A phenylalanine, its aromatic ring set on a helix among glutamates, lysines and small nonpolar side chains, is the most distinctive residue of this binding site. The target is an ABM domain-containing protein from Bacteroidota, and the binder is a helical miniprotein of 82 residues.

Target sequence: MFVRIVKMSFHPEKIEAFLFNFNEKKEFIRKSAGCRLLELYRDKTNPSIFFTYSYWDTEQDLENYRNSDLFKGVWAKTKVLFNDKPQAWSLDKLTSLP

Starting binder sequence: ESPAVILRNYTKDFYEDEKPKLSKAIQTLFDQAIAAIDAGDYEQALKLLQQIAGRKDISDDSREVTELMIEIAKAAVKEQNQ

Folding the sequences together gives this model.
Amino acid sequence: MFVRIVKMSFHPEKIEAFLFNFNEKKEFIRKSAGCRLLELYRDKTNPSIFFTYSYWDTEQDLENYRNSDLFKGVWAKTKVLFNDKPQAWSLDKLTSLP
Amino acid sequence: ESPAVILRNYTKDFYEDEKPKLSKAIQTLFDQAIAAIDAGDYEQALKLLQQIAGRKDISDDSREVTELMIEIAKAAVKEQNQ
């Protein structure tokens, strides 16, 4: 299991459309094979910056999702809303304290 | 924000920015769709937006934006019928 973080930045006038699209799709994304967690964060200082934080069982599970029609549809509608290039990281969890 | 408010703001913002890049036929359909949205006729807006997304002369990016408008319009219709 590893962590996937995606940073996104949107035009201010397009944030509501992004939130609508994410909220319509989030449960389908969360039900993807190998997905164990899905969270959306907004930067406290810059309201145009958002992060998704997700757990995936394997890198293959993430790759299968990223090649799915679900992902392709969600991403196509999301990428036209960006005001800056997105960034993504796949991370090993080194420490976890409850 | 309600789906109706999101639909109006998103559709008008896109159209104001992208109108010169759209064909005349698509511009006419967007004018009609916005008029329907302003009148609260979200079923008519949905039909017009679906016609726009089906046009052969629409760019891939504009089609995906319009597909999101369609999803929002469906939510506006559903909320209006409750």

Every structure and binding outcome here is a computational prediction, and none comes from an assay.

At the start, binder helix 1 lies against target Glu13, Glu16, Ala17 and Leu81, while helix 4 meets target Phe20, Asn21, Lys25, Ala76, Lys77 and Val80. All changes are to the binder, and each round is compared with the parent sequence, the best design so far.

True or false: would V65Y boost the binder's affinity for the target? False; predicted affinity falls sharply. In the parent sequence, Val65 on helix 4 rests against target Val80, whereas the tyrosine variant cannot be placed reliably. The ring is probably too large for this spot.

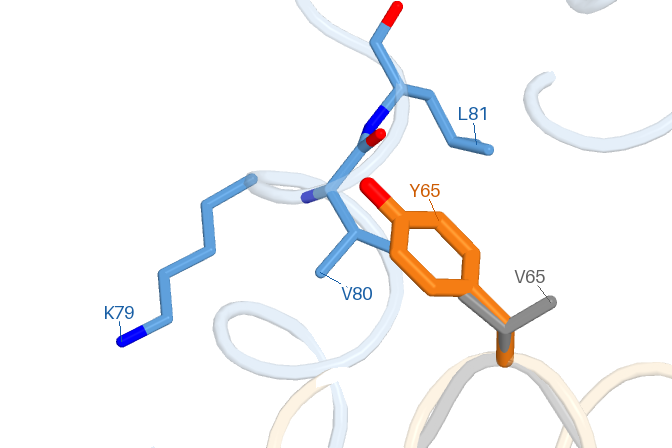
V65Y laid onto the parent's pose near target Lys79, Val80 and Leu81, with the old side chain gray, the new one orange and target residues blue. In every panel, a dashed line is a polar contact in that particular model; the text goes by what most predictions agree on, which may be fewer bonds.

Would E71R cost the binder some of its binding? Yes, binding is predicted to weaken. Binder Glu71 forms salt bridges with target Lys25 and Lys77, and with arginine no dependable binding arrangement emerges. A positive charge facing two lysines likely turns attraction into repulsion.

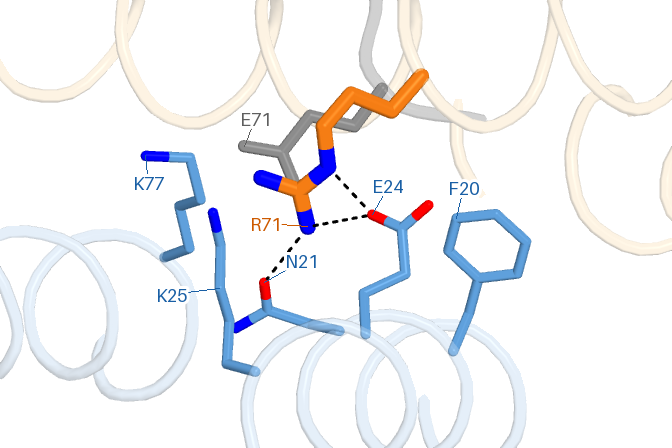
E71R with target Phe20, Asn21, Glu24, Lys25 and Lys77.

Which direction does binding move with D13T and E71D? Steeply upward in the prediction, and both enter the parent sequence. Binder Thr13 still touches target Glu13, without holding a negative charge beside it as aspartate does. The shorter binder Asp71 bridges to target Lys77 but no longer to Lys25. Meanwhile binder Leu68 reaches target Leu81, and binder Glu64 loses its bridge to Lys77. Relief of repulsion is a plausible cause, although the two changes are not separated.

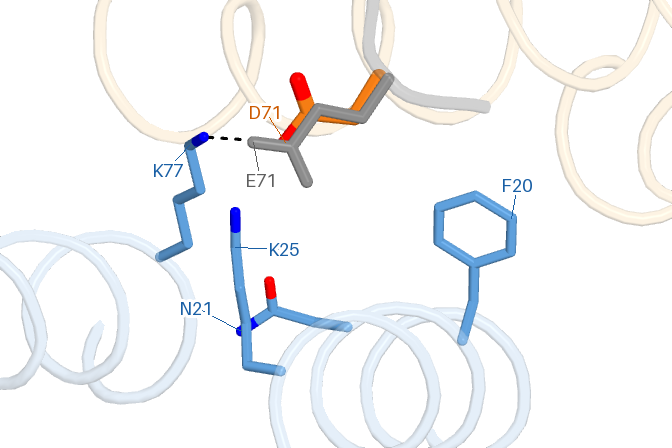
E71D with target Phe20, Asn21, Lys25 and Lys77.

How would you characterise the outcome of E64H with A75G? Predicted binding is severely impaired. Binder Glu64 lies against target Ala76, and binder Ala75 against target Phe20, but the variant has no trustworthy placement. Histidine may fit poorly, or glycine may loosen the helix while taking a methyl group away from Phe20.

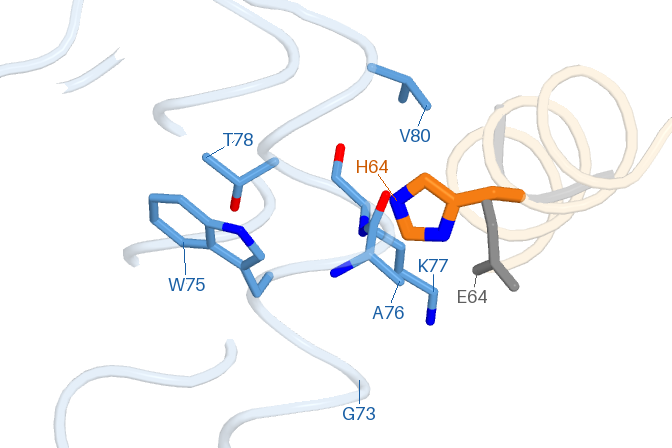
E64H laid onto the parent's pose near target Gly73, Trp75, Ala76, Lys77, Thr78 and Val80.

Are T13Y and A75V likely to harm binding? Yes, the pair is predicted to be harmful. Binder Tyr13 keeps the contact with target Glu13 and adds Lys14, while binder Val75 meets target Phe20 as alanine does. The contacts do not explain the decline, though extra bulk at either position could be responsible.

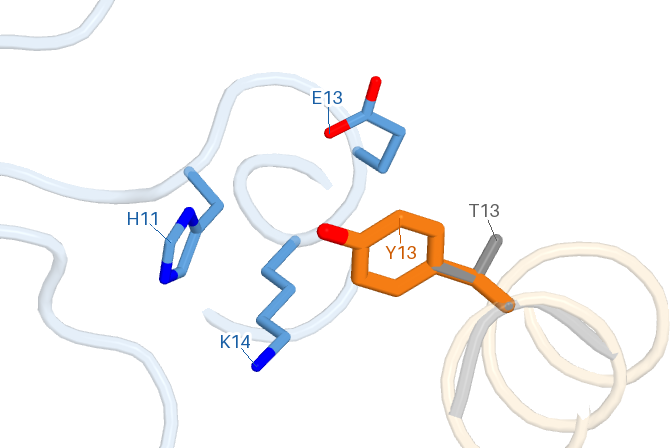
T13Y with target His11, Glu13 and Lys14.

Do D61V and I72Y sacrifice binding strength? Yes, a great deal of computed strength is lost. Binder Asp61 and Ile72 sit against target Val80 and Phe20 respectively, and once they are replaced the binder's position becomes uncertain. Tyrosine may crowd Phe20, but the valine could share the blame.

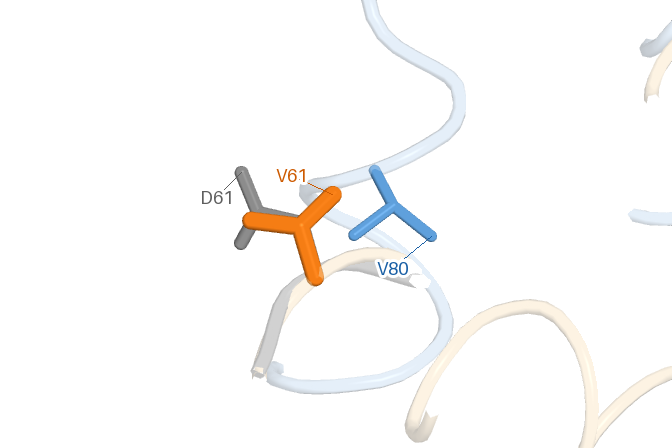
D61V laid onto the parent's pose near target Val80.

True or false: would V65I raise affinity? False; modelled affinity stays about level, and valine remains. Isoleucine touches target Val80 just as valine does. Taken with the tyrosine result, this suggests room for one more carbon but not for a ring.

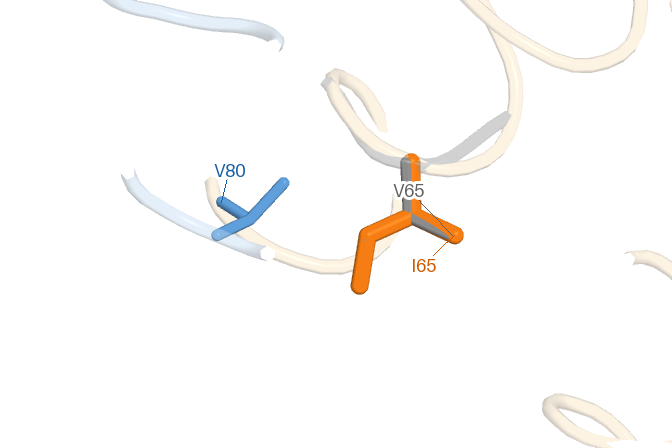
V65I with target Val80.

Would E16R cost the binder some binding? No, it gains predicted binding, and arginine joins the parent sequence. Neither side chain at this helix 1 position holds a lasting contact with the target in this round, so direct contacts offer no explanation. Reversing the charge may suit the acidic target surface that this helix faces.

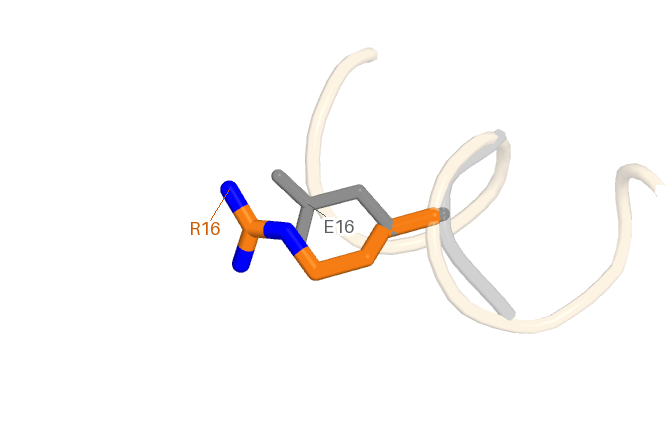
E16R on the binder, with no target residue close enough to draw.

Which way does binding move with E64M and D71Y? Far downward, by the prediction. In the parent sequence, Glu64 touches target Ala76 and Asp71 pairs with target Lys77, while the variant yields no reliable complex. Giving up that charge pair is a likely cost, though methionine may contribute too.

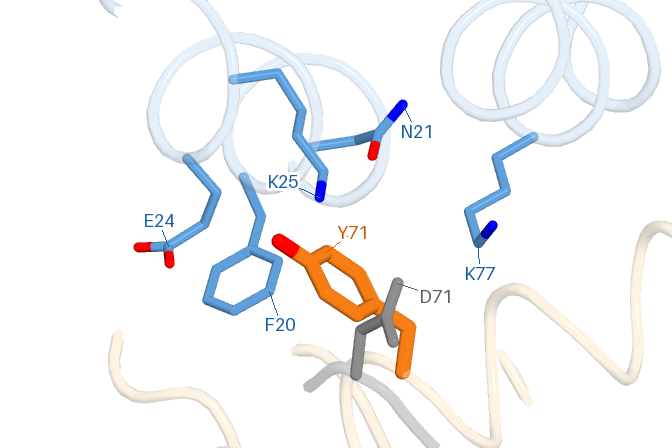
D71Y with target Phe20, Asn21, Glu24, Lys25 and Lys77.

What is the binding outcome of D71G? Greatly impaired binding is predicted. The bridge from binder position 71 to target Lys77 disappears, and glycine only grazes target Phe20. Binder Ile6 also loses Phe20, and binder Leu68 loses target Ala17. Binder Glu64 takes up a bridge to Lys77, apparently without making good the loss. Both the missing charge and glycine's flexibility may matter.

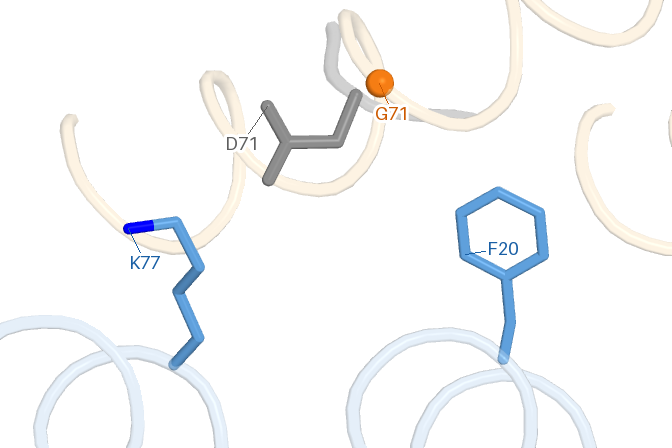
D71G with target Phe20 and Lys77.

Is I6M likely to be harmful? Yes, very harmful to computed binding. On binder helix 1, methionine touches target Glu16 and Phe20 just as isoleucine does, so the partners alone do not account for it. Perhaps the stiffer, branched isoleucine fits that surface better.

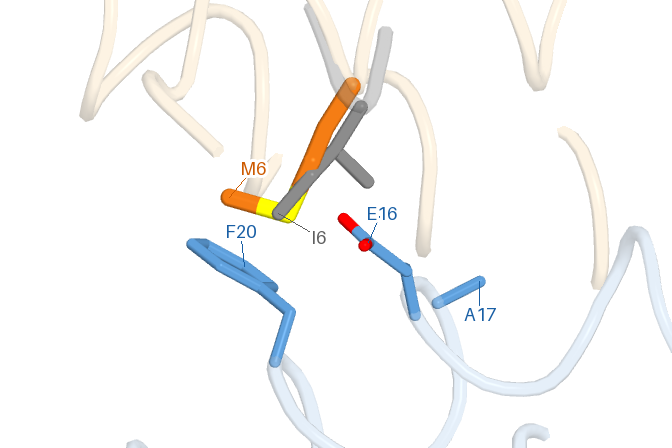
I6M with target Glu16, Ala17 and Phe20.

Do I6L and D61V give up binding strength? Yes, predicted strength drops. Binder Leu6 keeps target Glu16 and Phe20 and adds Ala17, but binder Val61 only brushes target Val80, which aspartate rests against. Binder Glu1 also comes close to the like charge of target Glu16. Either change could be responsible, and an added contact clearly guarantees nothing.

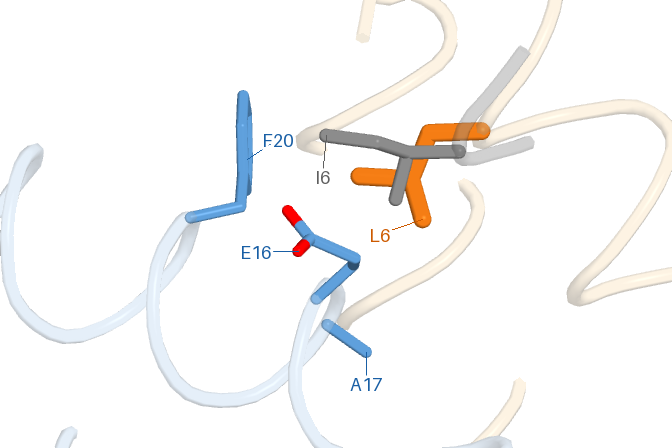
I6L with target Glu16, Ala17 and Phe20.

True or false: would E1S with T13V boost affinity? True, expected affinity goes up, and both are carried forward. At the binder's N-terminus, Ser1 hydrogen-bonds to target Glu16, replacing a contact between two acids. Binder Val13 lies against target Glu13 as threonine does, with a methyl in place of the hydroxyl. The hydrogen bond is the visible difference, but the gain belongs to the pair.

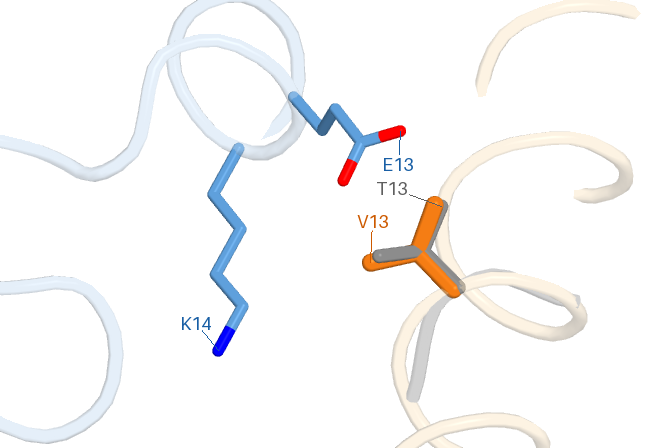
T13V with target Glu13 and Lys14.

Would G54A cost any binding? No, predicted binding is essentially retained, and the parent sequence keeps glycine. This position is on binder helix 3, where neither residue makes a persistent contact with the target.

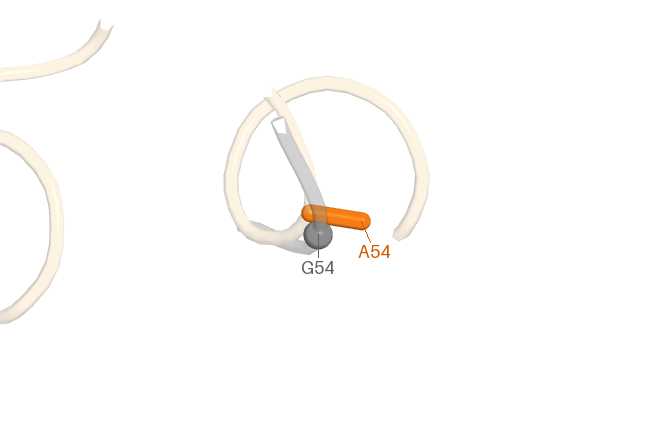
G54A on the binder, with no target residue near enough to show.

Where does binding go with L68Q? Sharply downward in the model. Binder Leu68 spans target Ala17, Asn21, Lys77 and Leu81. Glutamine keeps Lys77 and hydrogen-bonds to the Ala17 backbone, but the other contacts vanish, and binder Asp61 parts from target Val80. One hydrogen bond seems a poor exchange for such broad nonpolar packing.

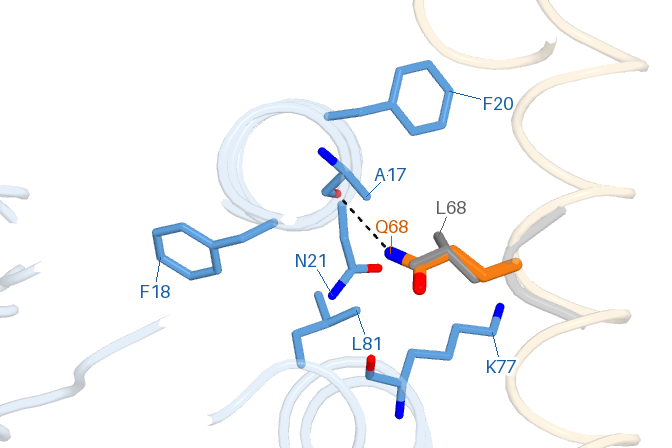
L68Q with target Ala17, Phe18, Phe20, Asn21, Lys77 and Leu81.

How would you describe the outcome of E64S? Predicted binding improves, and serine enters the parent sequence. Both side chains touch target Ala76, so the contacts leave the reason open. Since binder Glu64 has no salt bridge in this parent, a small neutral residue may make the same contact without the cost of confining a long, charged one.

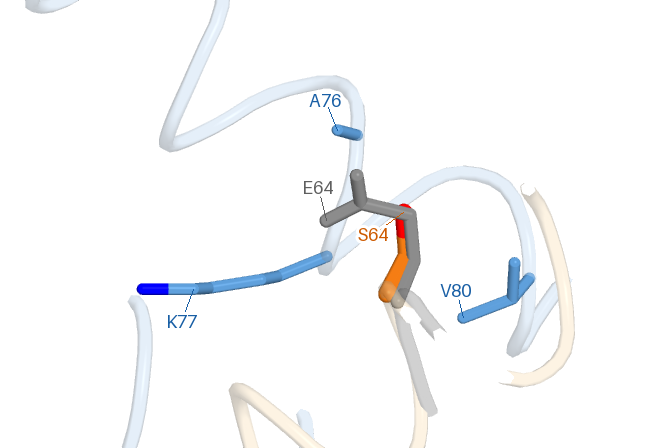
E64S with target Ala76, Lys77 and Val80.

Are G40K and K78R likely to hurt binding? No, they are predicted to be about neutral, and neither is kept. Binder position 40, in a loop, has no stable target contact before or after. Arg78 on binder helix 4 makes a glancing contact with target Glu24 that lysine lacks, apparently too little to matter.

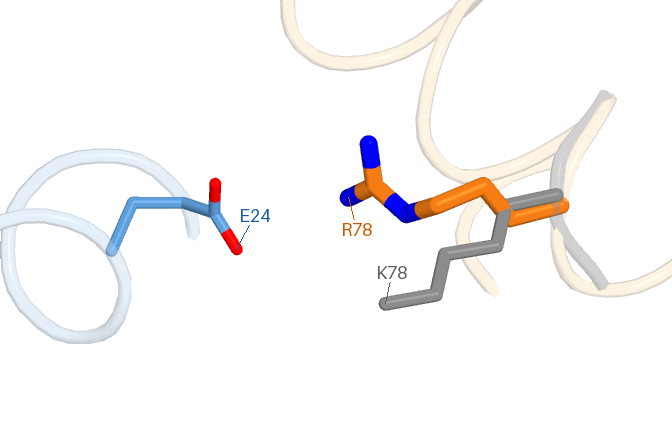
K78R with target Glu24.

The best design overall carries E1S, D13V, E16R, E64S and E71D relative to the start. It is predicted to bind far better, with a confidently modelled interface in which binder Arg16 now forms a salt bridge with target Glu13.

Final binder sequence: SSPAVILRNYTKVFYRDEKPKLSKAIQTLFDQAIAAIDAGDYEQALKLLQQIAGRKDISDDSRSVTELMIDIAKAAVKEQNQ

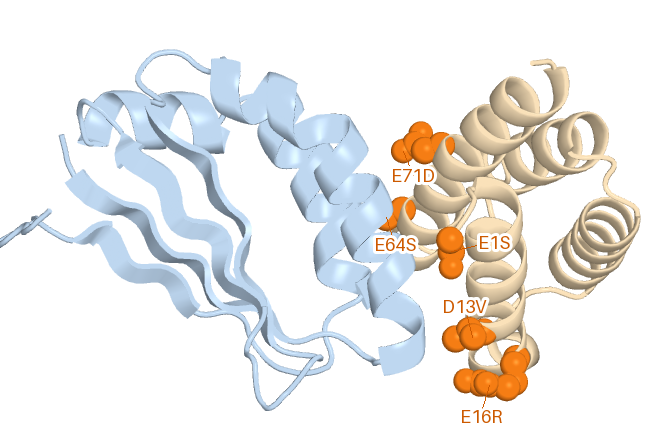
The whole final complex, with the target pale blue, the binder pale orange and side chains that differ from the start as orange spheres.

So what does this target want from a binder? The predictions favor a nonpolar centre: binder Ile6, Ile72 and Ala75 around target Phe20, binder Leu68 and Tyr10 (never varied) against target Ala17 and Leu81, and valine or isoleucine at binder position 65 against target Val80. Around that centre, they favor an acid at position 71 for target Lys77, a small serine at 64 beside target Ala76, and neutral or positive residues in place of acids at binder positions 1, 13 and 16, facing the target's Glu13 and Glu16.

On the binder, the predictions argue against methionine at 6, tyrosine at 65, glutamine at 68, and arginine or glycine at 71. Tyrosine at 13 or 72, valine at 61, and glycine or valine at 75 also look unfavorable, although that evidence comes only from paired changes.